Nanobody variants against a fimbrin calponin-homology domain

The target is a calponin-homology (CH) domain of Dictyostelium discoideum fimbrin.

Target sequence: PIADADIVNWTNSKLSAAGKKQISGFKDSTISTGIPILDVIEAVRPGSVDPALVATSGSAEDNLLNAKLAVSTARKVGAVVFALPEDIVEVKPKMVLTLFASLWQVEM

Starting nanobody, numbered sequentially along the chain: QWQLVESGGGLVQAGGSLRLSCTASGFTLSNADLGWYRQTAGNEREWVAFIFLVIGSIYADSVKGRFTISRDNAKNTVYLQMNSLKPEDTAVYYCAAAVVRGGEGYVYWGQGTPVTVSS

The predicted pose of the binder on its target:
């Protein structure tokens, strides 16, 4: 078994390498925006995320749109996604964990 | 026809054990990531355990140390060994298999097997 911390460390290595803000863990409230997930997808597969489609207002409506984009884009780059967009917006830590773990697996 | 069929559920007293099985037909699990979810009445489905092909298994905090996910590729089956069962483990348990098709990920679900843990 792998530890939750291993997945956090990998996620943050991708974010840092891309010049993006790190997350404090899978309970980090910024995850509700969908943006940290989109940033990791882009880091794993450059060119996969169209920045014009990423909403930055922080509104619930925009966060859900980003979360939907994150799930669909993760699947398109070959990640297996168990998480729902609602799991992202609500920051359900273990569903968020599975999404980052799936993205790590794509890189391997 | 792609199917997942769970079995092994039932009634058990607190402290007891059950092993759930989930067998795939129409596709192989050897290249799939596998998971178990559970759902109680009136609540959202919650994940319990996953076994990823490459990076291994992860568990929900509520089941760590008590539940073990495993796969048997020769039998095209994923298992959930549930030990030290508690009444709060009562739920319908679903297996899920995630595969990559055409470069995209897809998730298939079983129909569920009920587990009741009595005090």
């Amino acid at each position: 078994p792998i530890a939750d911390a291993d997945i956090v460390n990998w996620t943050n290595s991708k974010l840092s390498a891309a010049g993006k803000k790190q997350i404090s863990g899978f309970k980090d409230s910024t995850i509700s925006t969908g943006i940290p997930i989109l940033d990791v997808i882009e880091a794993v597969r450059p060119g996969s995320v169209d920045p014009a489609l990423v909403a930055t207002s922080g509104s619930a409506e925009d966060n859900l749109l980003n979360a939907k984009l994150a799930v669909s884009t993760a699947r398109k780059v070959g990640a297996v996604v168990f998480a729902l967009p609602e799991d992202i917006v609500e920051v359900k830590p273990k569903m968020v964990l599975t999404l980052f773990a799936s993205l790590w697996q794509v890189e391997m | 026809q792609w199917q997942l069929v769970e079995s092994g559920g039932g009634l058990v007293q607190a402290g007891g054990s059950l092993r759930l099985s989930c067998t795939a037909s129409g596709f192989t699990l050897s290249n799939a990531d596998l998971g178990w979810y559970r759902q109680t009445a009136g609540n959202e489905r919650e994940w319990v355990a996953f076994i990823f092909l490459v990076i291994g298994s992860i568990y929900a905090d509520s089941v760590k140390g008590r539940f073990t996910i495993s796969r048997d590729n020769a039998k095209n089956t994923v298992y959930l060994q549930m030990n030290s069962l508690k009444p709060e483990d009562t739920a319908v348990y679903y297996c899920a298999a995630a595969v990559v098709r055409g470069g995209e990920g897809y998730v298939y679900w079983g129909q569920g097997t009920p587990v009741t843990v009595s005090s």

All structures and effects on binding here are computed predictions, not measurements.

1. The predicted effect of p.Phe50Leu/p.Ala98Ile is neutral, so the starting design remains the incumbent. In CDR2, Phe50 lies against the target's Phe82 and Thr98, while leucine reaches only Thr98. In CDR3, Ile98 meets the target's Val80 and Phe82, as alanine does. Both positions stay hydrophobic, which may be why the pair is tolerated.

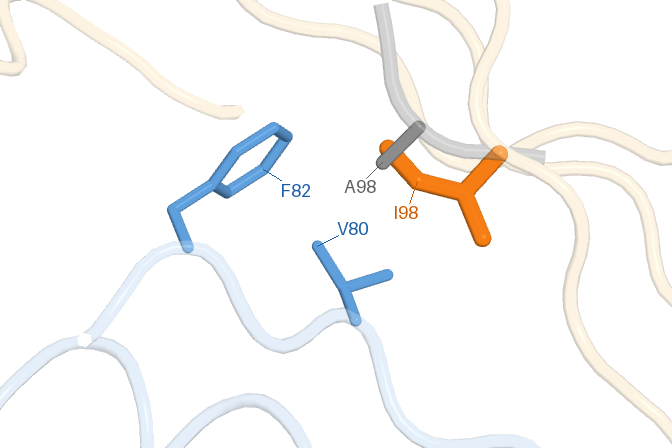
The p.Ala98Ile edit, with the old side chain gray, the new one orange, and the target's Val80 and Phe82 blue. In every panel, a dashed line is a polar contact in that particular model; the description keeps to bonds found in a majority of the models.

2. In CDR2, p.Ile58Phe makes essentially no predicted difference and is set aside. The ring keeps isoleucine's contact with target Leu97 and trades target Ile2 for Ile7, plausibly an even exchange of hydrophobic partners.

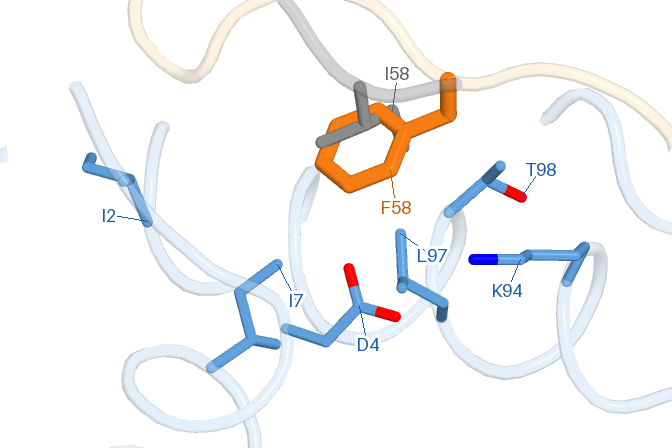
The p.Ile58Phe edit near the target's Ile2, Ile7 and Leu97.

3. For p.Ile55Asn, the predicted effect is negative. CDR2's Ile55 nestles among the target's Ile2, Ala101, Trp104 and Met108. The variant has no reliable modelled placement, but a polar amide probably suits this greasy patch poorly.

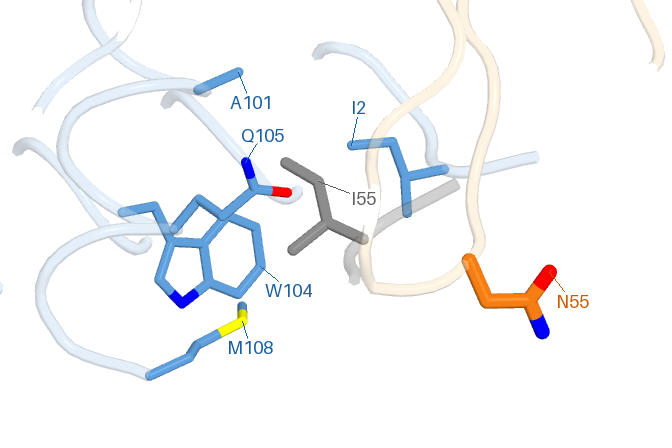
The p.Ile55Asn edit overlaid on the earlier pose, with the target's Ile2, Ala101, Trp104 and Met108.

4. Together, p.Phe50Glu/p.Ala96Asp have a negative predicted effect. The binder's Phe50 and CDR3 residue Ala96 both touch target Phe82, and the variant's pose is uncertain. Burying carboxylates against that ring would likely cost them their hydration, though neither edit is tested alone.

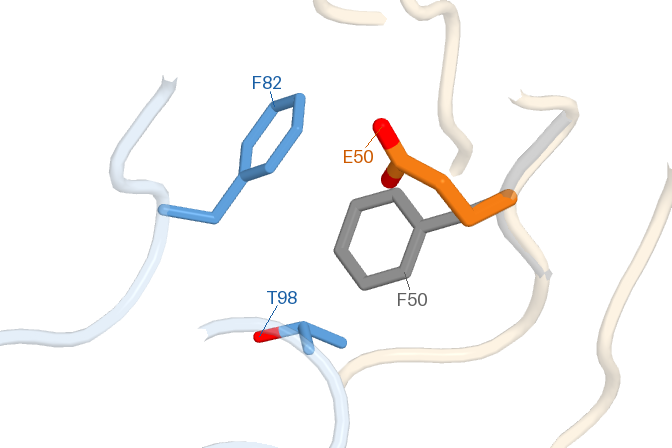
The p.Phe50Glu edit overlaid on the earlier pose, beside the target's Phe82 and Thr98.

5. With p.Ile58Tyr the prediction is neutral, and the incumbent stays. Tyrosine retains the target's Ile2 and Leu97, reaches its Ala3 and hydrogen-bonds to its Asp4. Meanwhile, framework Trp47 loses its hydrogen bond to the backbone of target Lys94, so gains and losses may cancel.

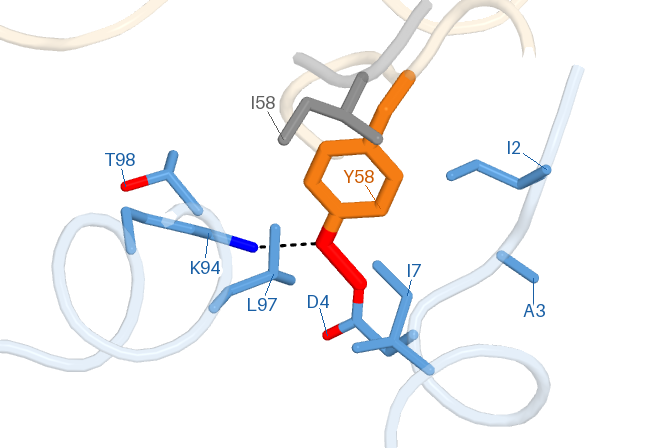
The p.Ile58Tyr edit among the target's Ile2, Ala3, Asp4 and Leu97.

6. The CDR3 pair p.Ala98Leu/p.Glu104Asp comes out negative in the prediction. Ala98 sits against the target's Val80 and Phe82, while Glu104 only grazes its Arg75 and Lys76. No dependable pose shows what changes. Since isoleucine is tolerated at position 98 in variant 1, bulk alone is a weak explanation.

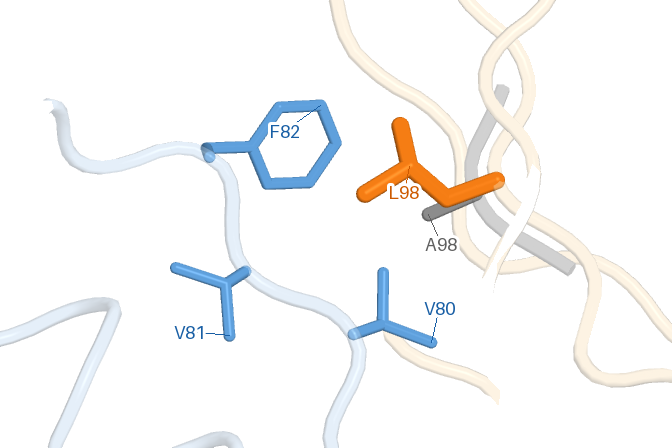
The p.Ala98Leu edit beside the target's Val80, Val81 and Phe82.

7. A negative predicted effect follows from p.Tyr59Val/p.Gly105Leu. CDR2's Tyr59 has no consistent target contact, and CDR3's Gly105 just brushes the target's Arg75 and Ala79. The variant cannot be placed with confidence, and either edit might disturb the shape of its loop.

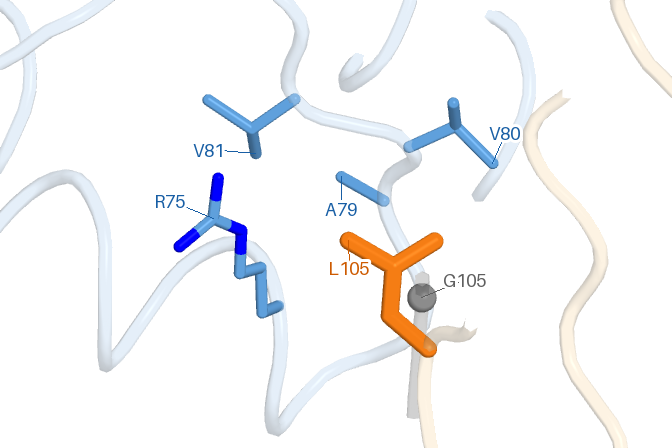
The p.Gly105Leu edit overlaid on the earlier pose, near the target's Arg75, Ala79 and Val80.

8. On its own, p.Ala98Asp has a negative predicted effect. It swaps a methyl group facing the target's Val80 and Phe82 for a charged side chain. The new contacts are uncertain, but those nonpolar neighbours presumably offer the charge no partner.

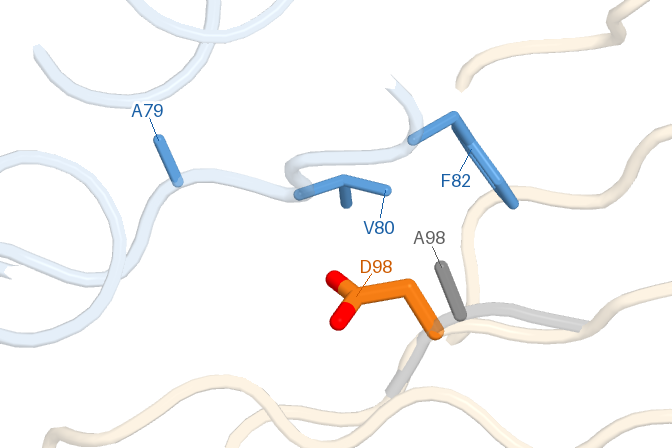
The p.Ala98Asp edit with the target's Ala79, Val80 and Phe82.

9. The prediction for p.Gly105Ile is negative. No convincing pose emerges, but this time the binder's position 105 is isolated. A bulky, branched side chain may crowd the target near Arg75 and Ala79, or restrict a backbone shape that CDR3 needs.

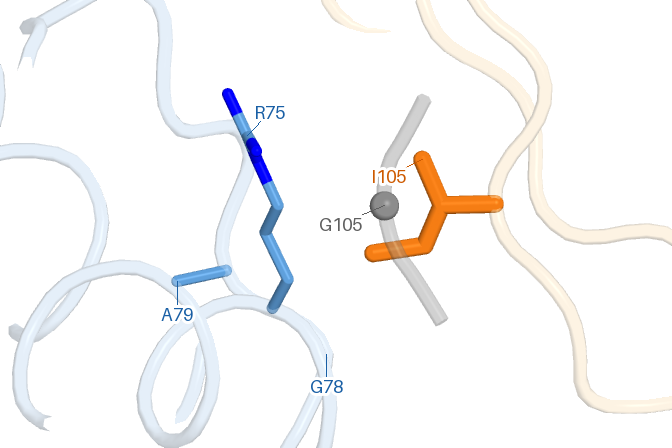
The p.Gly105Ile edit near the target's Arg75, Gly78 and Ala79.

10. Combining p.Ile55Tyr/p.Gly105Trp gives a negative predicted effect, leaving the starting design as the incumbent. Large rings replace residues facing the target's Trp104 patch and its Arg75 and Ala79. Crowding is plausible at either site, but there is no trustworthy pose to check.

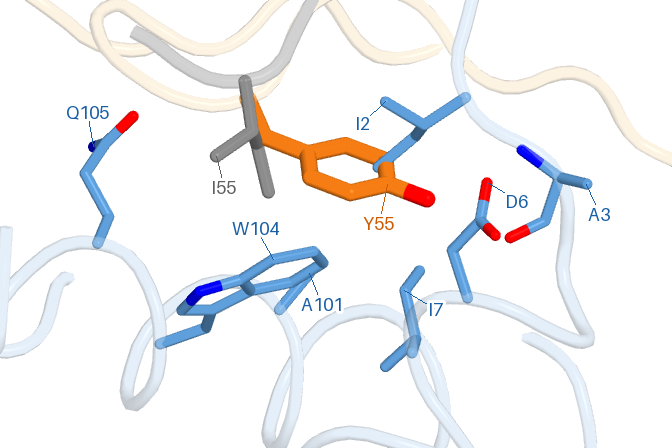
The p.Ile55Tyr edit overlaid on the earlier pose, among the target's Ile2, Ala101 and Trp104.

11. For p.Phe52Ile, the predicted effect is strongly positive, and this variant becomes the incumbent. CDR2's Phe52 rests on the target's helical Ala101, Ser102 and Gln105, whereas Ile52 meets its Phe82 and Thr98 in a shifted pose. The binder's Asp33 gives up a hydrogen bond to target Gln105 to lie against Phe82. Framework Tyr37 stops packing against the target's Phe82 and Met95, instead touching its Leu84 and hydrogen-bonding to the Phe82 backbone. The smaller hydrophobic side chain seems to let the whole nanobody settle differently.

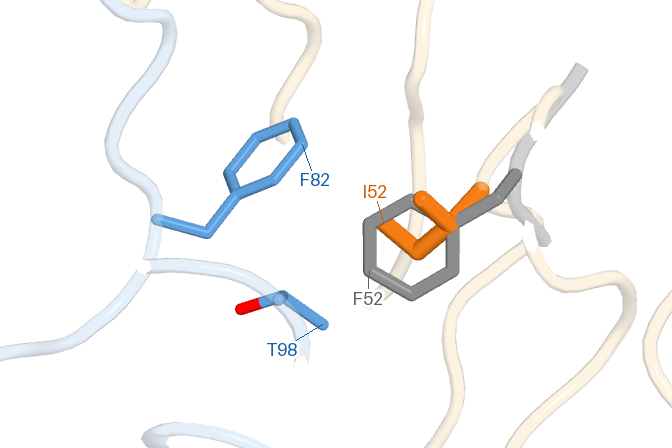
The p.Phe52Ile edit with the target's Phe82 and Thr98, the old binder overlaid on the new pose.

12. Adding p.Val99Leu/p.Gly105Ser has a positive predicted effect, and both CDR3 edits are carried forward. Ser105 keeps the backbone-to-backbone hydrogen bond that glycine now makes with target Arg75, adds a hydrogen bond to the backbone of target Ala79, and touches target Val80. A small polar residue may fit where bulky ones do not, although those were tried before the pose shifted. Val99 skims target Val80 and Leu99 has no lasting contact, so the contacts point toward serine, but the edits are not separated.

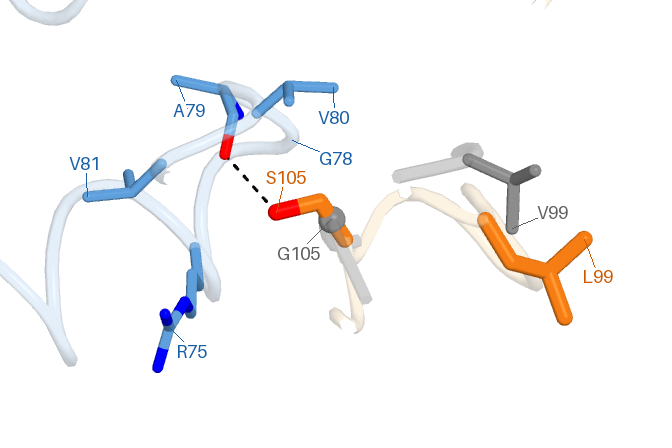
The p.Val99Leu/p.Gly105Ser edits with the target's Arg75, Ala79 and Val80.

13. In CDR1, p.Asp33Met has a strongly negative predicted effect. Aspartate lies against target Phe82, while methionine contacts the target's Val80 and Gln105 instead. The binder's Tyr37 also loses its hold on the target's Phe82 backbone and Leu84, suggesting that the longer side chain unsettles the arrangement gained in variant 11.

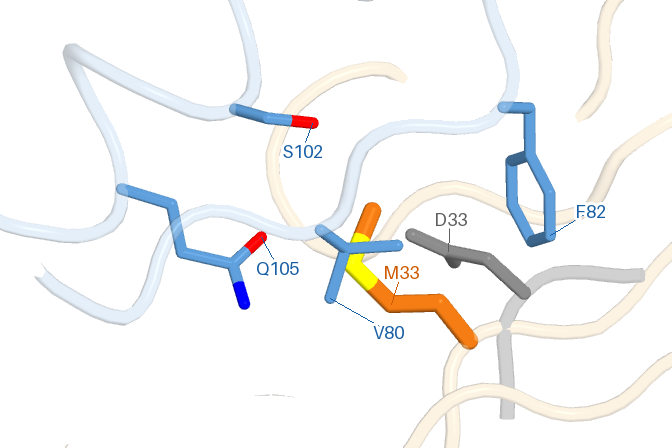
The p.Asp33Met edit among the target's Val80, Phe82 and Gln105.

14. The predicted effect of p.Val54Ile/p.Glu104Gly is negative. In CDR2, Ile54 preserves valine's contacts with the target's Ile2 and Gln105 and adds its Ala101. In CDR3, Glu104 now rests on target Lys76, which glycine scarcely reaches. That loss, or a floppier loop, could outweigh the added contact, though either edit may be responsible.

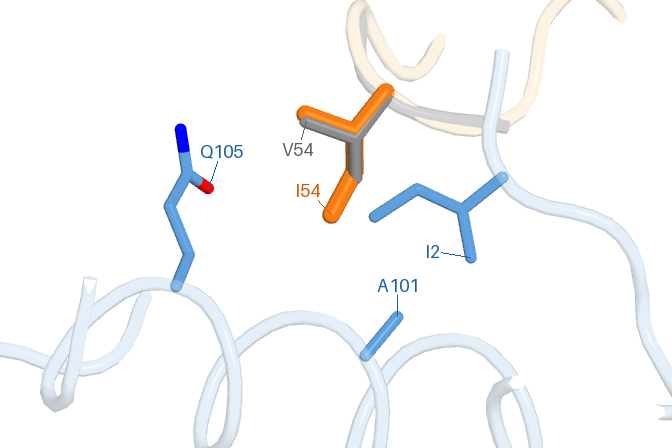
The p.Val54Ile edit beside the target's Ile2, Ala101 and Gln105.

15. With p.Ser57Thr the predicted effect is positive, and the edit joins the incumbent. Neither residue at this CDR2 position makes steady contact with the target in the current pose, so the contacts do not explain the gain.

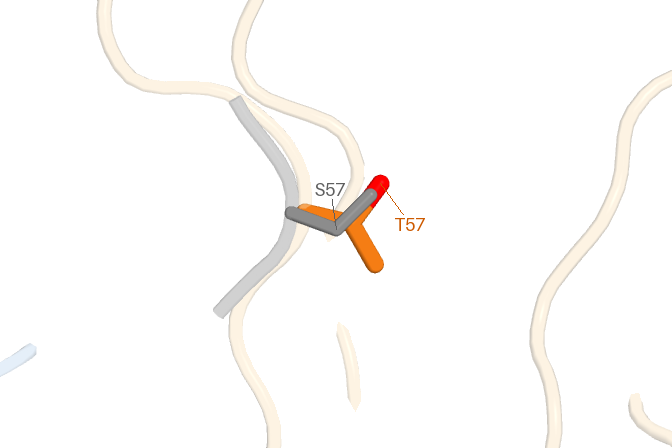
The p.Ser57Thr edit, with no target residue close enough to draw.

16. The CDR3 edit p.Val107Asp yields a negative predicted effect. Valine's contact with target Phe82 gives way to a salt bridge with target Arg75, and the binder's Lys64 ends up near the like-charged target Lys94. The new ion pair apparently does not repay the lost hydrophobic contact and possible repulsion.

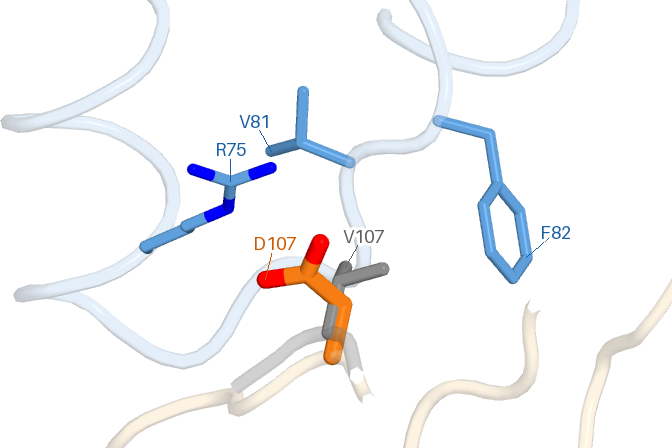
The p.Val107Asp edit with the target's Arg75, Val81 and Phe82.

17. For p.Ile55Met/p.Gly103Leu, the predicted effect is negative. Met55 touches the target's Leu97, Thr98 and Ala101, just as isoleucine now does. In CDR3, Leu103 loses glycine's backbone hydrogen bond with target Gly78, and Ala98 slips off target Val80. A distorted CDR3 is a reasonable inference, but methionine may contribute too.

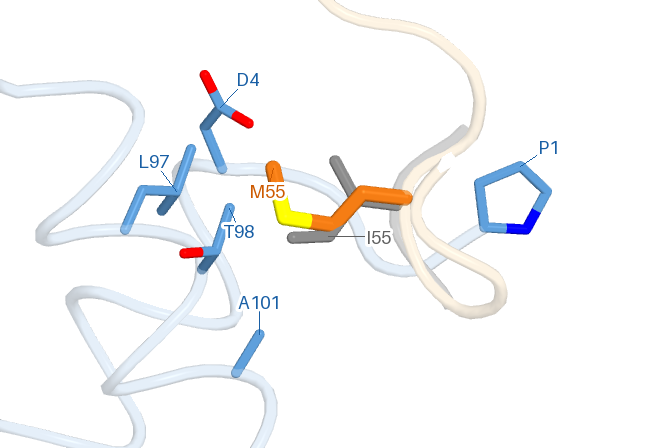
The p.Ile55Met edit near the target's Leu97, Thr98 and Ala101.

The best design overall carries p.Phe52Ile/p.Ser57Thr/p.Val99Leu/p.Gly105Ser. Its interface is confidently modelled, and the predicted effect relative to the start is strongly positive.

Final sequence: QWQLVESGGGLVQAGGSLRLSCTASGFTLSNADLGWYRQTAGNEREWVAFIILVIGTIYADSVKGRFTISRDNAKNTVYLQMNSLKPEDTAVYYCAAALVRGGESYVYWGQGTPVTVSS

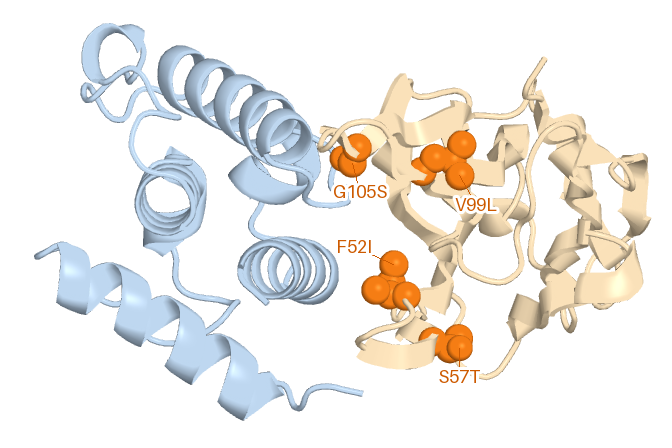
The final complex, with the target pale blue, the binder pale orange and the side chains that differ from the start as orange spheres.

The predictions favor a binder that surrounds the target's Phe82 with mostly hydrophobic side chains: Phe50, Ile52, Ala96, Ala98 and Val107. At position 52, isoleucine is much preferred to phenylalanine. The binder's Asp33 also borders that ring and fares far better than methionine, so extra hydrophobicity is not automatically useful. The framework takes part too, with Tyr37 hydrogen-bonding to the target's Phe82 backbone and Asp87, and Trp47 lying against its Lys94 and Met95. In CDR2, a nonpolar Ile55 covers the target helix at Leu97, Thr98 and Ala101, while Val54 pairs its backbone with target Ile2. Thr57 is favored without an evident contact.

Along the target's stretch from Arg75 to Val80, the predictions favor a CDR3 that can make backbone hydrogen bonds, with glycine at 103 and a small polar serine at 105 (tested together with Leu99), flanking a Glu104 that rests on target Lys76. They argue against new acidic residues in the hydrophobic cluster around target Phe82, asparagine at binder position 55, and bulky side chains at binder position 105.